The target is a META domain-containing protein from Erythrobacteraceae.

Target sequence: MKAFQAAAILGAMFLSGCMTPLSEATNPIDQSSILGRWELSRIDRKTIDNAISLDFRANGEVRGAIECNSFLTDYEIKGQTIELGNAIVTAAGCHPRFDTDPKLVERAEATMFAEPPASISDDGQTLVLSGVSVLVFKRIRQ

Starting minibinder: SLDERIKHFMEIYLSKMQGKVTKLKMEREGDTVRVWAEFEDGSREDLEFEIIVKSKFTELKFLN

Predicted complex (target, then binder):
């Protein structure tokens, strides 16, 4: 009879351990590791597509898109953060082709420009920004 | 300068959206910027936009 109650307690502890998954990226960043093109694939636990793209250039510019709007700014690596200058951005209305939940896109944009800690995966294919939300970027064609 | 940054942005933006830019002229009047672009295929664009400066962003709102 006592063994049944112990099994239930162990099950609850196991679930608590699974609620904090390991980070997809644990390595420090530098300019060479982040160079090239990235696409946002996940915000916290939610998969997302076509919301944000980044292209880190060797000359210290980052170019990209937020939905249908293009942006350009300067970047600099400071410790484990990517500092961003004031961006120039187009301000068009994004029609249904970029129909992602606008609240998620707004939160991702705000998280990114808050310059949170960044990390990169061992294989250099995943860039993680860990702010108010966790933003997971995947490298595309390089 | 802001004008140089906007011109640089417009060269990249238009080259991505319409084709390689071969000439670009820009004039600013207050919060309005007008851009004349020529492309590699000989076509031309005449664009006008409003500049809206915010704390972290300079927004370009197309007027035409």
């Amino acid at each position: 009879m006592k063994a049944f109650q112990a099994a239930a307690i162990l099950g609850a502890m196991f679930l608590s351990g699974c609620m904090t998954p390991l980070s997809e990226a644990t390595n420090p960043i530098d300019q060479s590791s982040i160079l090239g093109r990235w696409e946002l694939s996940r915000i916290d636990r939610k998969t997302i597509d076509n919301a944000i793209s980044l292209d880190f250039r060797a000359n210290g510019e980052v170019r990209g898109a937020i939905e249908c709007n293009s942006f350009l700014t300067d970047y600099e690596i400071k410790g484990q953060t990517i500092e961003l200058g004031n961006a120039i951005v187009t301000a068009a209305g994004c029609h249904p082709r970029f129909d992602t939940d606008p609240k998620l896109v707004e939160r991702a944009e705000a998280t990114m420009f808050a310059e949170p800690p960044a990390s990169i995966s061992d294989d250099g294919q995943t860039l993680v920004l860990s702010g108010v939300s966790v933003l997971v970027f995947k490298r595309i064609r390089q | 300068s802001l004008d140089e940054r906007i011109k640089h942005f417009m060269e990249i933006y238009l080259s991505k959206m319409q084709g390689k830019v071969t000439k670009l002229k820009m004039e600013r009047e207050g919060d309005t910027v007008r851009v004349w672009a020529e492309f590699e295929d000989g076509s031309r664009e005449d664009l006008e936009f409003e500049i809206i400066v915010k704390s972290k962003f300079t927004e370009l709102k197309f007027l035409n």

Every structure and effect here comes from comparing computer predictions of the complex, not from measurement.

We begin with I12E, T58M and E59W. In the binder's helix, Ile12 rests against the target's Arg63 and Leu72. In its fourth strand, Thr58 makes backbone hydrogen bonds to target Ala87 and Val89, while Glu59 touches Val89 and Ala91. This variant ranks far worse than the start. Glu12 forms a salt bridge with Arg63, and Met58 and Trp59 add contacts with target Ile88 and Thr90. But the packing of Ile12 is gone, as is that of binder His8 against target Glu61, and these losses may outweigh the gains.

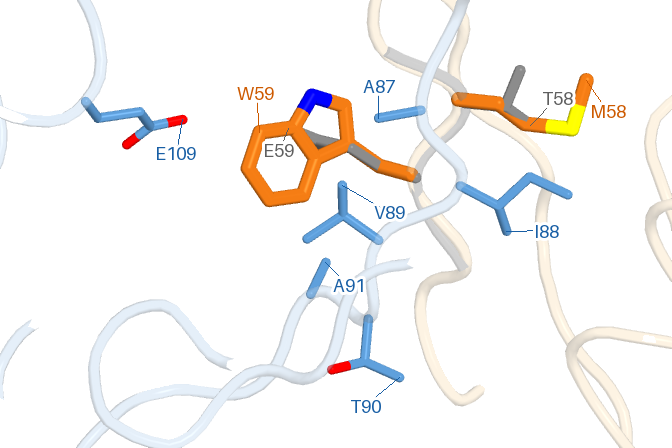
T58M and E59W beside target residues Ala87 to Ala91, with old side chains gray, new ones orange and the target blue. Only one of the repeated predictions is pictured each time, with dashes for its possible hydrogen bonds; the discussion ignores those that don't recur across predictions.

Back at the start, take F57M, E59S and F62N, all in the fourth strand. Phe57 lies against the target's Ala87, Val89 and Phe113, Glu59 against Val89 and Ala91, and Phe62 against Thr90. The predicted effect is strongly negative. The binder has no reliable placement, probably because the strand gives up so much nonpolar surface.

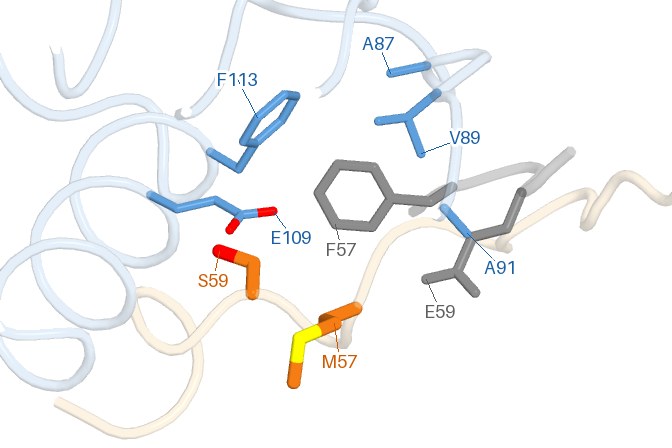
F57M and E59S, overlaid on the earlier pose near target Ala87, Val89, Ala91 and Phe113.

Now consider H8W, I12E and L60H. His8 hydrogen-bonds to target Glu61, and Ile12 meets Arg63 and Leu72. Leu60 leans on target Ile88 while its backbone pairs with Val89 and Ala91. Binding is predicted to weaken greatly. No convincing complex emerges; a polar histidine may suit Ile88 poorly, though either helix change could contribute.

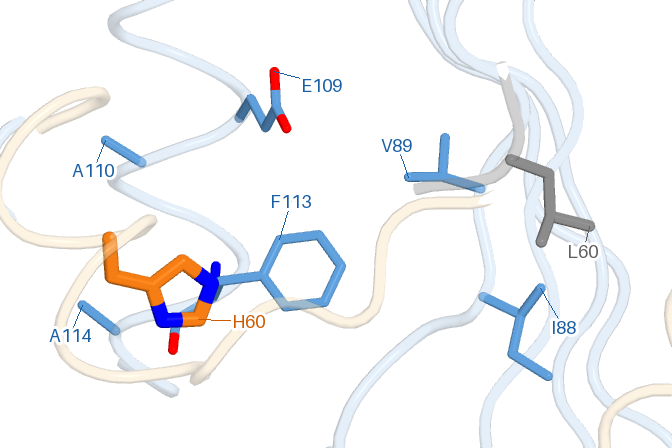
L60H, overlaid on the earlier pose near target Ile88 and Val89.

D3L, W36Y and D41S fall in the helix, the second strand and a loop, where none of the old residues keeps contact with the target. This variant ranks better and becomes the running best, so all three changes carry forward. The new residues make no lasting contact either, leaving the gain unexplained.

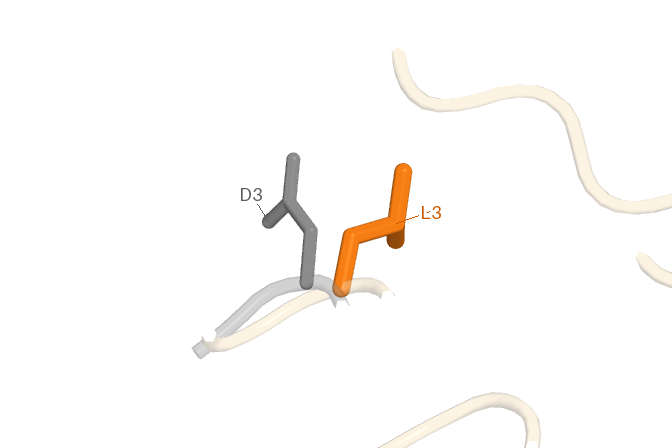
D3L, with no target residue close enough to draw.

To that design we add S55E, L60A and K61A. Binder Ser55, in a loop, and Lys61, in the fourth strand, only graze target Asn86 and Ala91, whereas Leu60 sits against Ile88. The ranking is far worse. The binding mode becomes uncertain, perhaps because alanine is too short to cover Ile88.

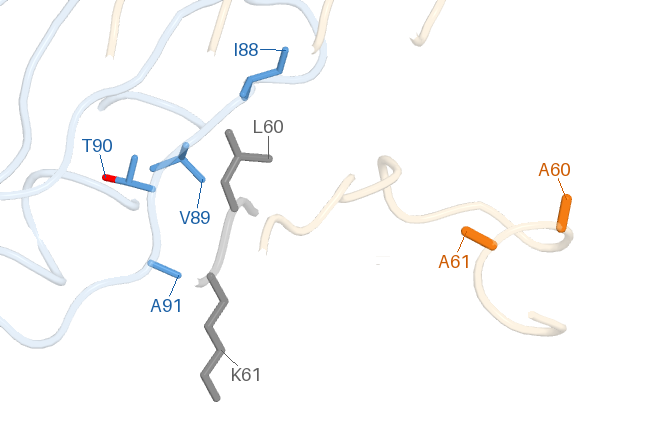
L60A and K61A, overlaid on the earlier pose along target Ile88 to Ala91.

What about K56Q, L60Y and K61Q? The binder's loop residue Lys56 pairs its backbone with target Ala87, and Leu60 and Lys61 sit as before. Here the predicted effect is large and negative. No dependable pose is found. Tyrosine may be too bulky for the place leucine fills, although that change is not isolated.

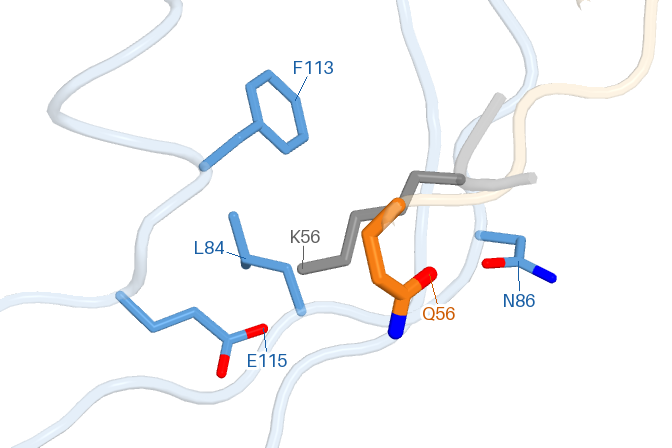
K56Q, overlaid on the earlier pose near target Leu84, Asn86 and Glu115.

Next come F9V, Y13T and T58I. From the helix, Phe9 spans the target's Ser70, Phe71, Leu72, Ile88 and Thr90, and Tyr13 covers Ser70 and Thr90. Thr58 supplies strand pairing. The variant ranks worse. Val9 and Thr13 both hydrogen-bond to Ser70 and Ile58 reaches Ile88, but Val9 falls short of Ile88 and Thr90. The binder shifts, losing the hydrogen bonds from its Arg5 and His8 to target Asn86 and Glu61. The large rings plausibly keep the helix in position.

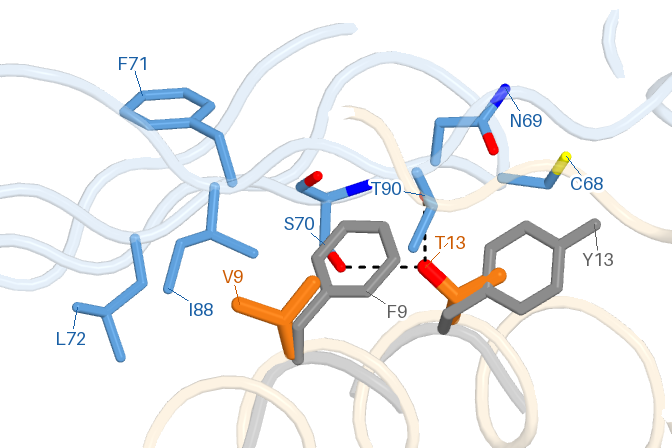
F9V and Y13T near target Ser70, Leu72 and Thr90, with the old binder overlaid on the new pose.

The next variant carries S41D, S55G and E59P. Ser41 has no regular partner, Ser55 brushes target Asn86, and Glu59 lies on Val89 and Ala91. It is predicted to weaken binding sharply. Pro59 holds no contact and binder Phe57 loses Val89, although binder Ile6 gains target Ile88. Proline restricts the backbone and lacks an amide hydrogen, so it may distort the strand.

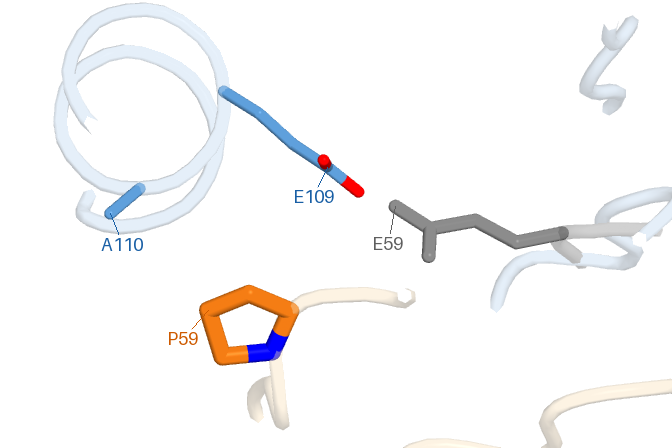
E59P near target Glu109 and Ala110, with the old binder overlaid on the new pose.

With F9E, I12V and F57L, we revisit Phe9 on the target patch around Leu72, Ile12 beside it, and Phe57 next to target Phe113. This ranks far below the running best. The binder cannot be placed with confidence. Burying a charge at position 9 is a likely cost, and the other two side chains also shrink.

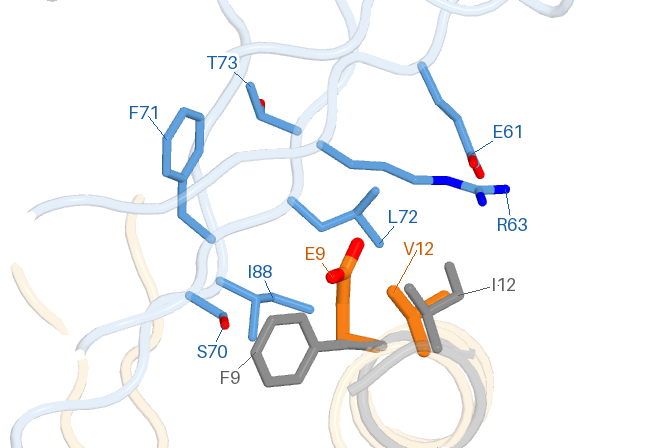
F9E and I12V, overlaid on the earlier pose near target Arg63, Phe71, Leu72 and Ile88.

Now take H8W, K56L and L60W, whose old residues meet the target's Glu61, Ala87 backbone and Ile88, respectively. The predicted effect is heavily negative. There is no trustworthy pose to inspect, but the tryptophans may crowd the interface.

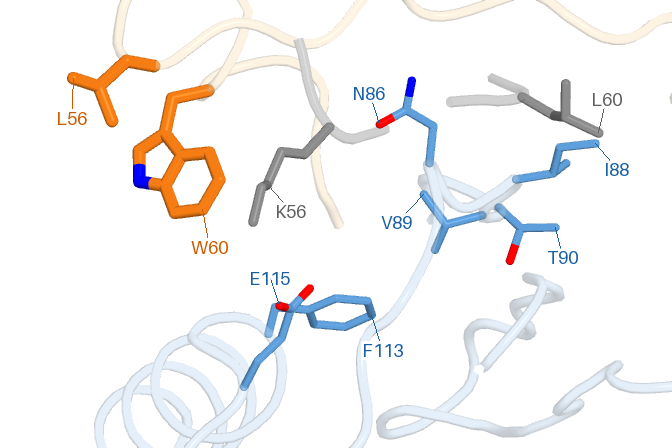
L60W and K56L, overlaid on the earlier pose near target Asn86, Ile88 and Phe113.

I6F, T58Y and L60E surround target Ile88: Ile6 skims it from the helix, Thr58 bonds to the backbone on either side, and Leu60 presses against it. Predicted binding weakens drastically. The complex is poorly defined, possibly because a charge and two added rings fit badly around this hydrophobic residue.

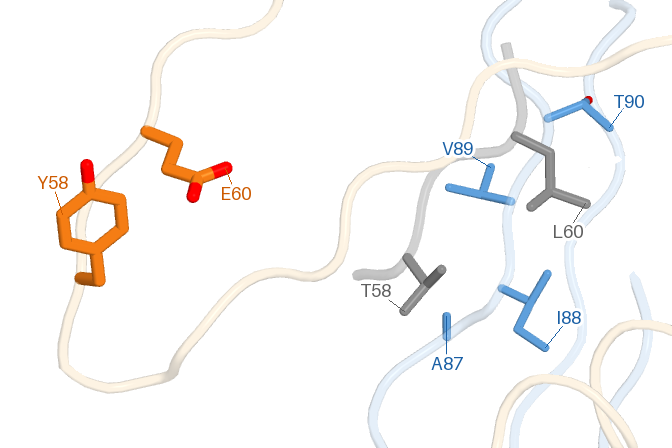
T58Y and L60E, overlaid on the earlier pose along target Ala87 to Thr90.

We turn to E40K, E59Y and K61F. Glu40, in a loop, has no consistent target contact; Glu59 touches target Val89 and Ala91, and Lys61 just reaches Ala91. The predicted effect is positive, and all three changes join the running best. Tyr59 keeps both partners, Phe61 now packs against Ala91, and Lys40 stays unengaged. Aromatic residues favor strands and probably cover this nonpolar patch better than charged ones, though no single change can take the credit.

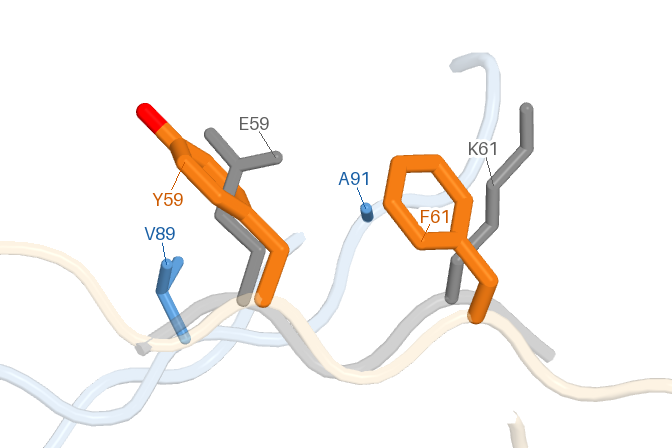
E59Y and K61F beside target Val89 and Ala91.

From there we try H8R, Y59W and F62L. His8 hydrogen-bonds to target Glu61, Tyr59 covers Val89 and Ala91, and Phe62 touches Thr90. The variant ranks much worse. Arg8 makes a salt bridge with Glu61 but also approaches the target's Arg63, which may repel it. Trp59 retains the same partners, Leu62 loses Thr90, and binder Lys56 gains a salt bridge to target Glu115.

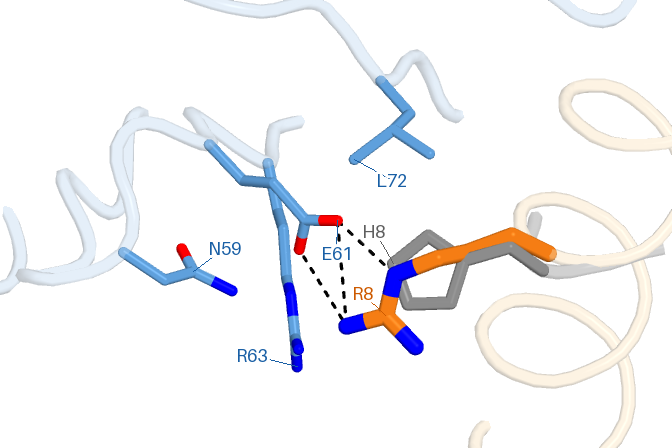
H8R beside target Glu61, Arg63 and Leu72.

Consider R5Y, I12Q and L60T. In the helix, Arg5 hydrogen-bonds to the backbone of target Asn86 and, like Leu60, contacts Ile88. Ile12 rests on target Arg63. The predicted effect is strongly negative. No clear pose survives, perhaps because both contacts with Ile88 are disturbed together.

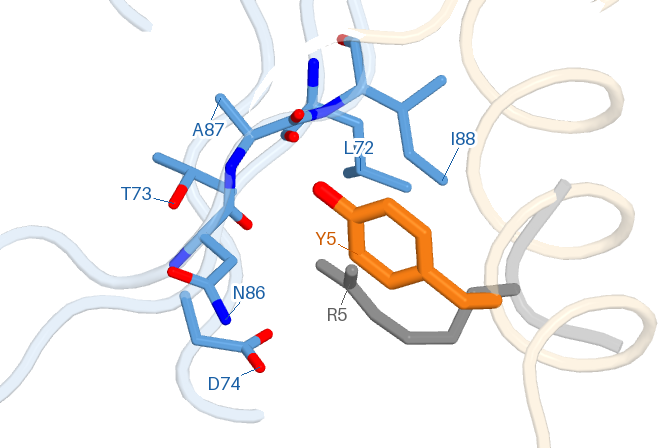
R5Y, overlaid on the earlier pose near target Asp74, Asn86 and Ile88.

Next are Y13T, K56M and T58L. Tyr13 covers target Ser70 and Thr90. In the running best, Lys56 and Thr58 do more than pair backbones: Lys56 hydrogen-bonds to target Leu84 and touches Asn86, and Thr58 touches Ile88. Binding is predicted to be far weaker. The new contacts cannot be read reliably, but Y13T also appeared in an earlier setback, which suggests that the ring matters.

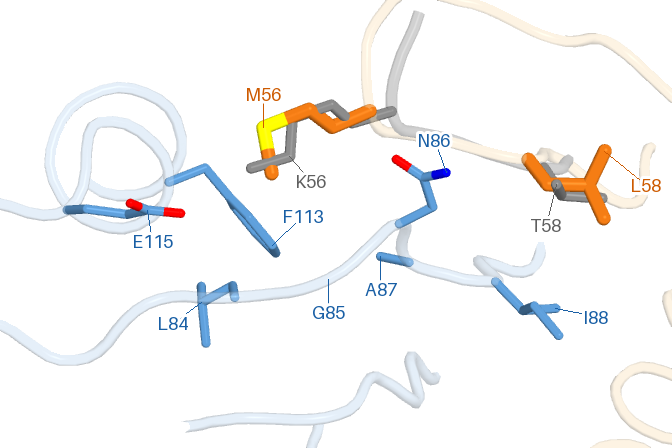
K56M and T58L near target Leu84, Asn86, Ala87 and Ile88.

Now take K20E, L47F and F62L. Lys20, in a loop, and Leu47, in the third strand, have no stable target partners, while Phe62 meets target Thr90. The ranking is essentially unchanged, and the running best stays. None of the new residues engages the target steadily. The Phe62 contact therefore seems dispensable, pointing to H8R or Y59W as the likelier cause of the earlier drop involving F62L.

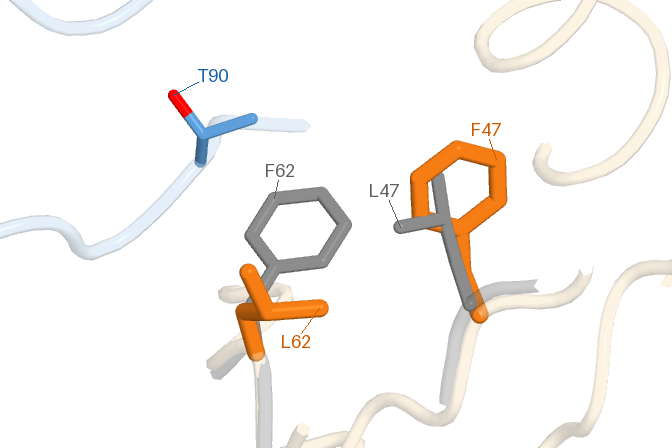
F62L and L47F, with target Thr90.

The best design overall carries D3L, W36Y, E40K, D41S, E59Y and K61F. It ranks far better than the start, and its interface is predicted with confidence.

Final sequence: SLLERIKHFMEIYLSKMQGKVTKLKMEREGDTVRVYAEFKSGSREDLEFEIIVKSKFTYLFFLN

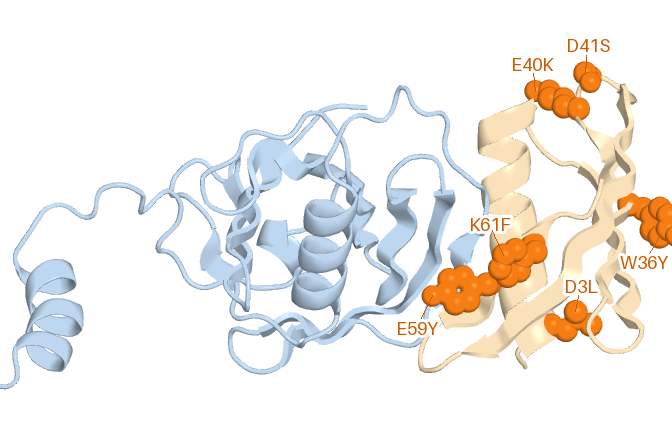
The whole final complex, with the target pale blue, the binder pale orange and the changed side chains as orange spheres.

So what does this target want? Since the changes came in groups, each preference is an inference. The predictions favor a binder whose backbone at positions 56, 58 and 60 pairs with target Ala87, Val89 and Ala91. Along that stretch they favor keeping Lys56, Phe57 and Thr58, with Tyr59 and Phe61 over the target's nonpolar side chains and a medium-sized hydrophobic residue, Leu60, against Ile88. Every variant replacing Leu60 loses its defined pose, whereas Phe62 appears more forgiving.

On the binder's helix, they favor aromatic rings at 9 and 13, a hydrophobic Ile12, and hydrogen bonds from Arg5 and His8 to target Asn86 and Glu61. They disfavor proline in the pairing strand, tryptophan at 8, 59 or 60, and trading hydrophobic packing for charge, even when a salt bridge results.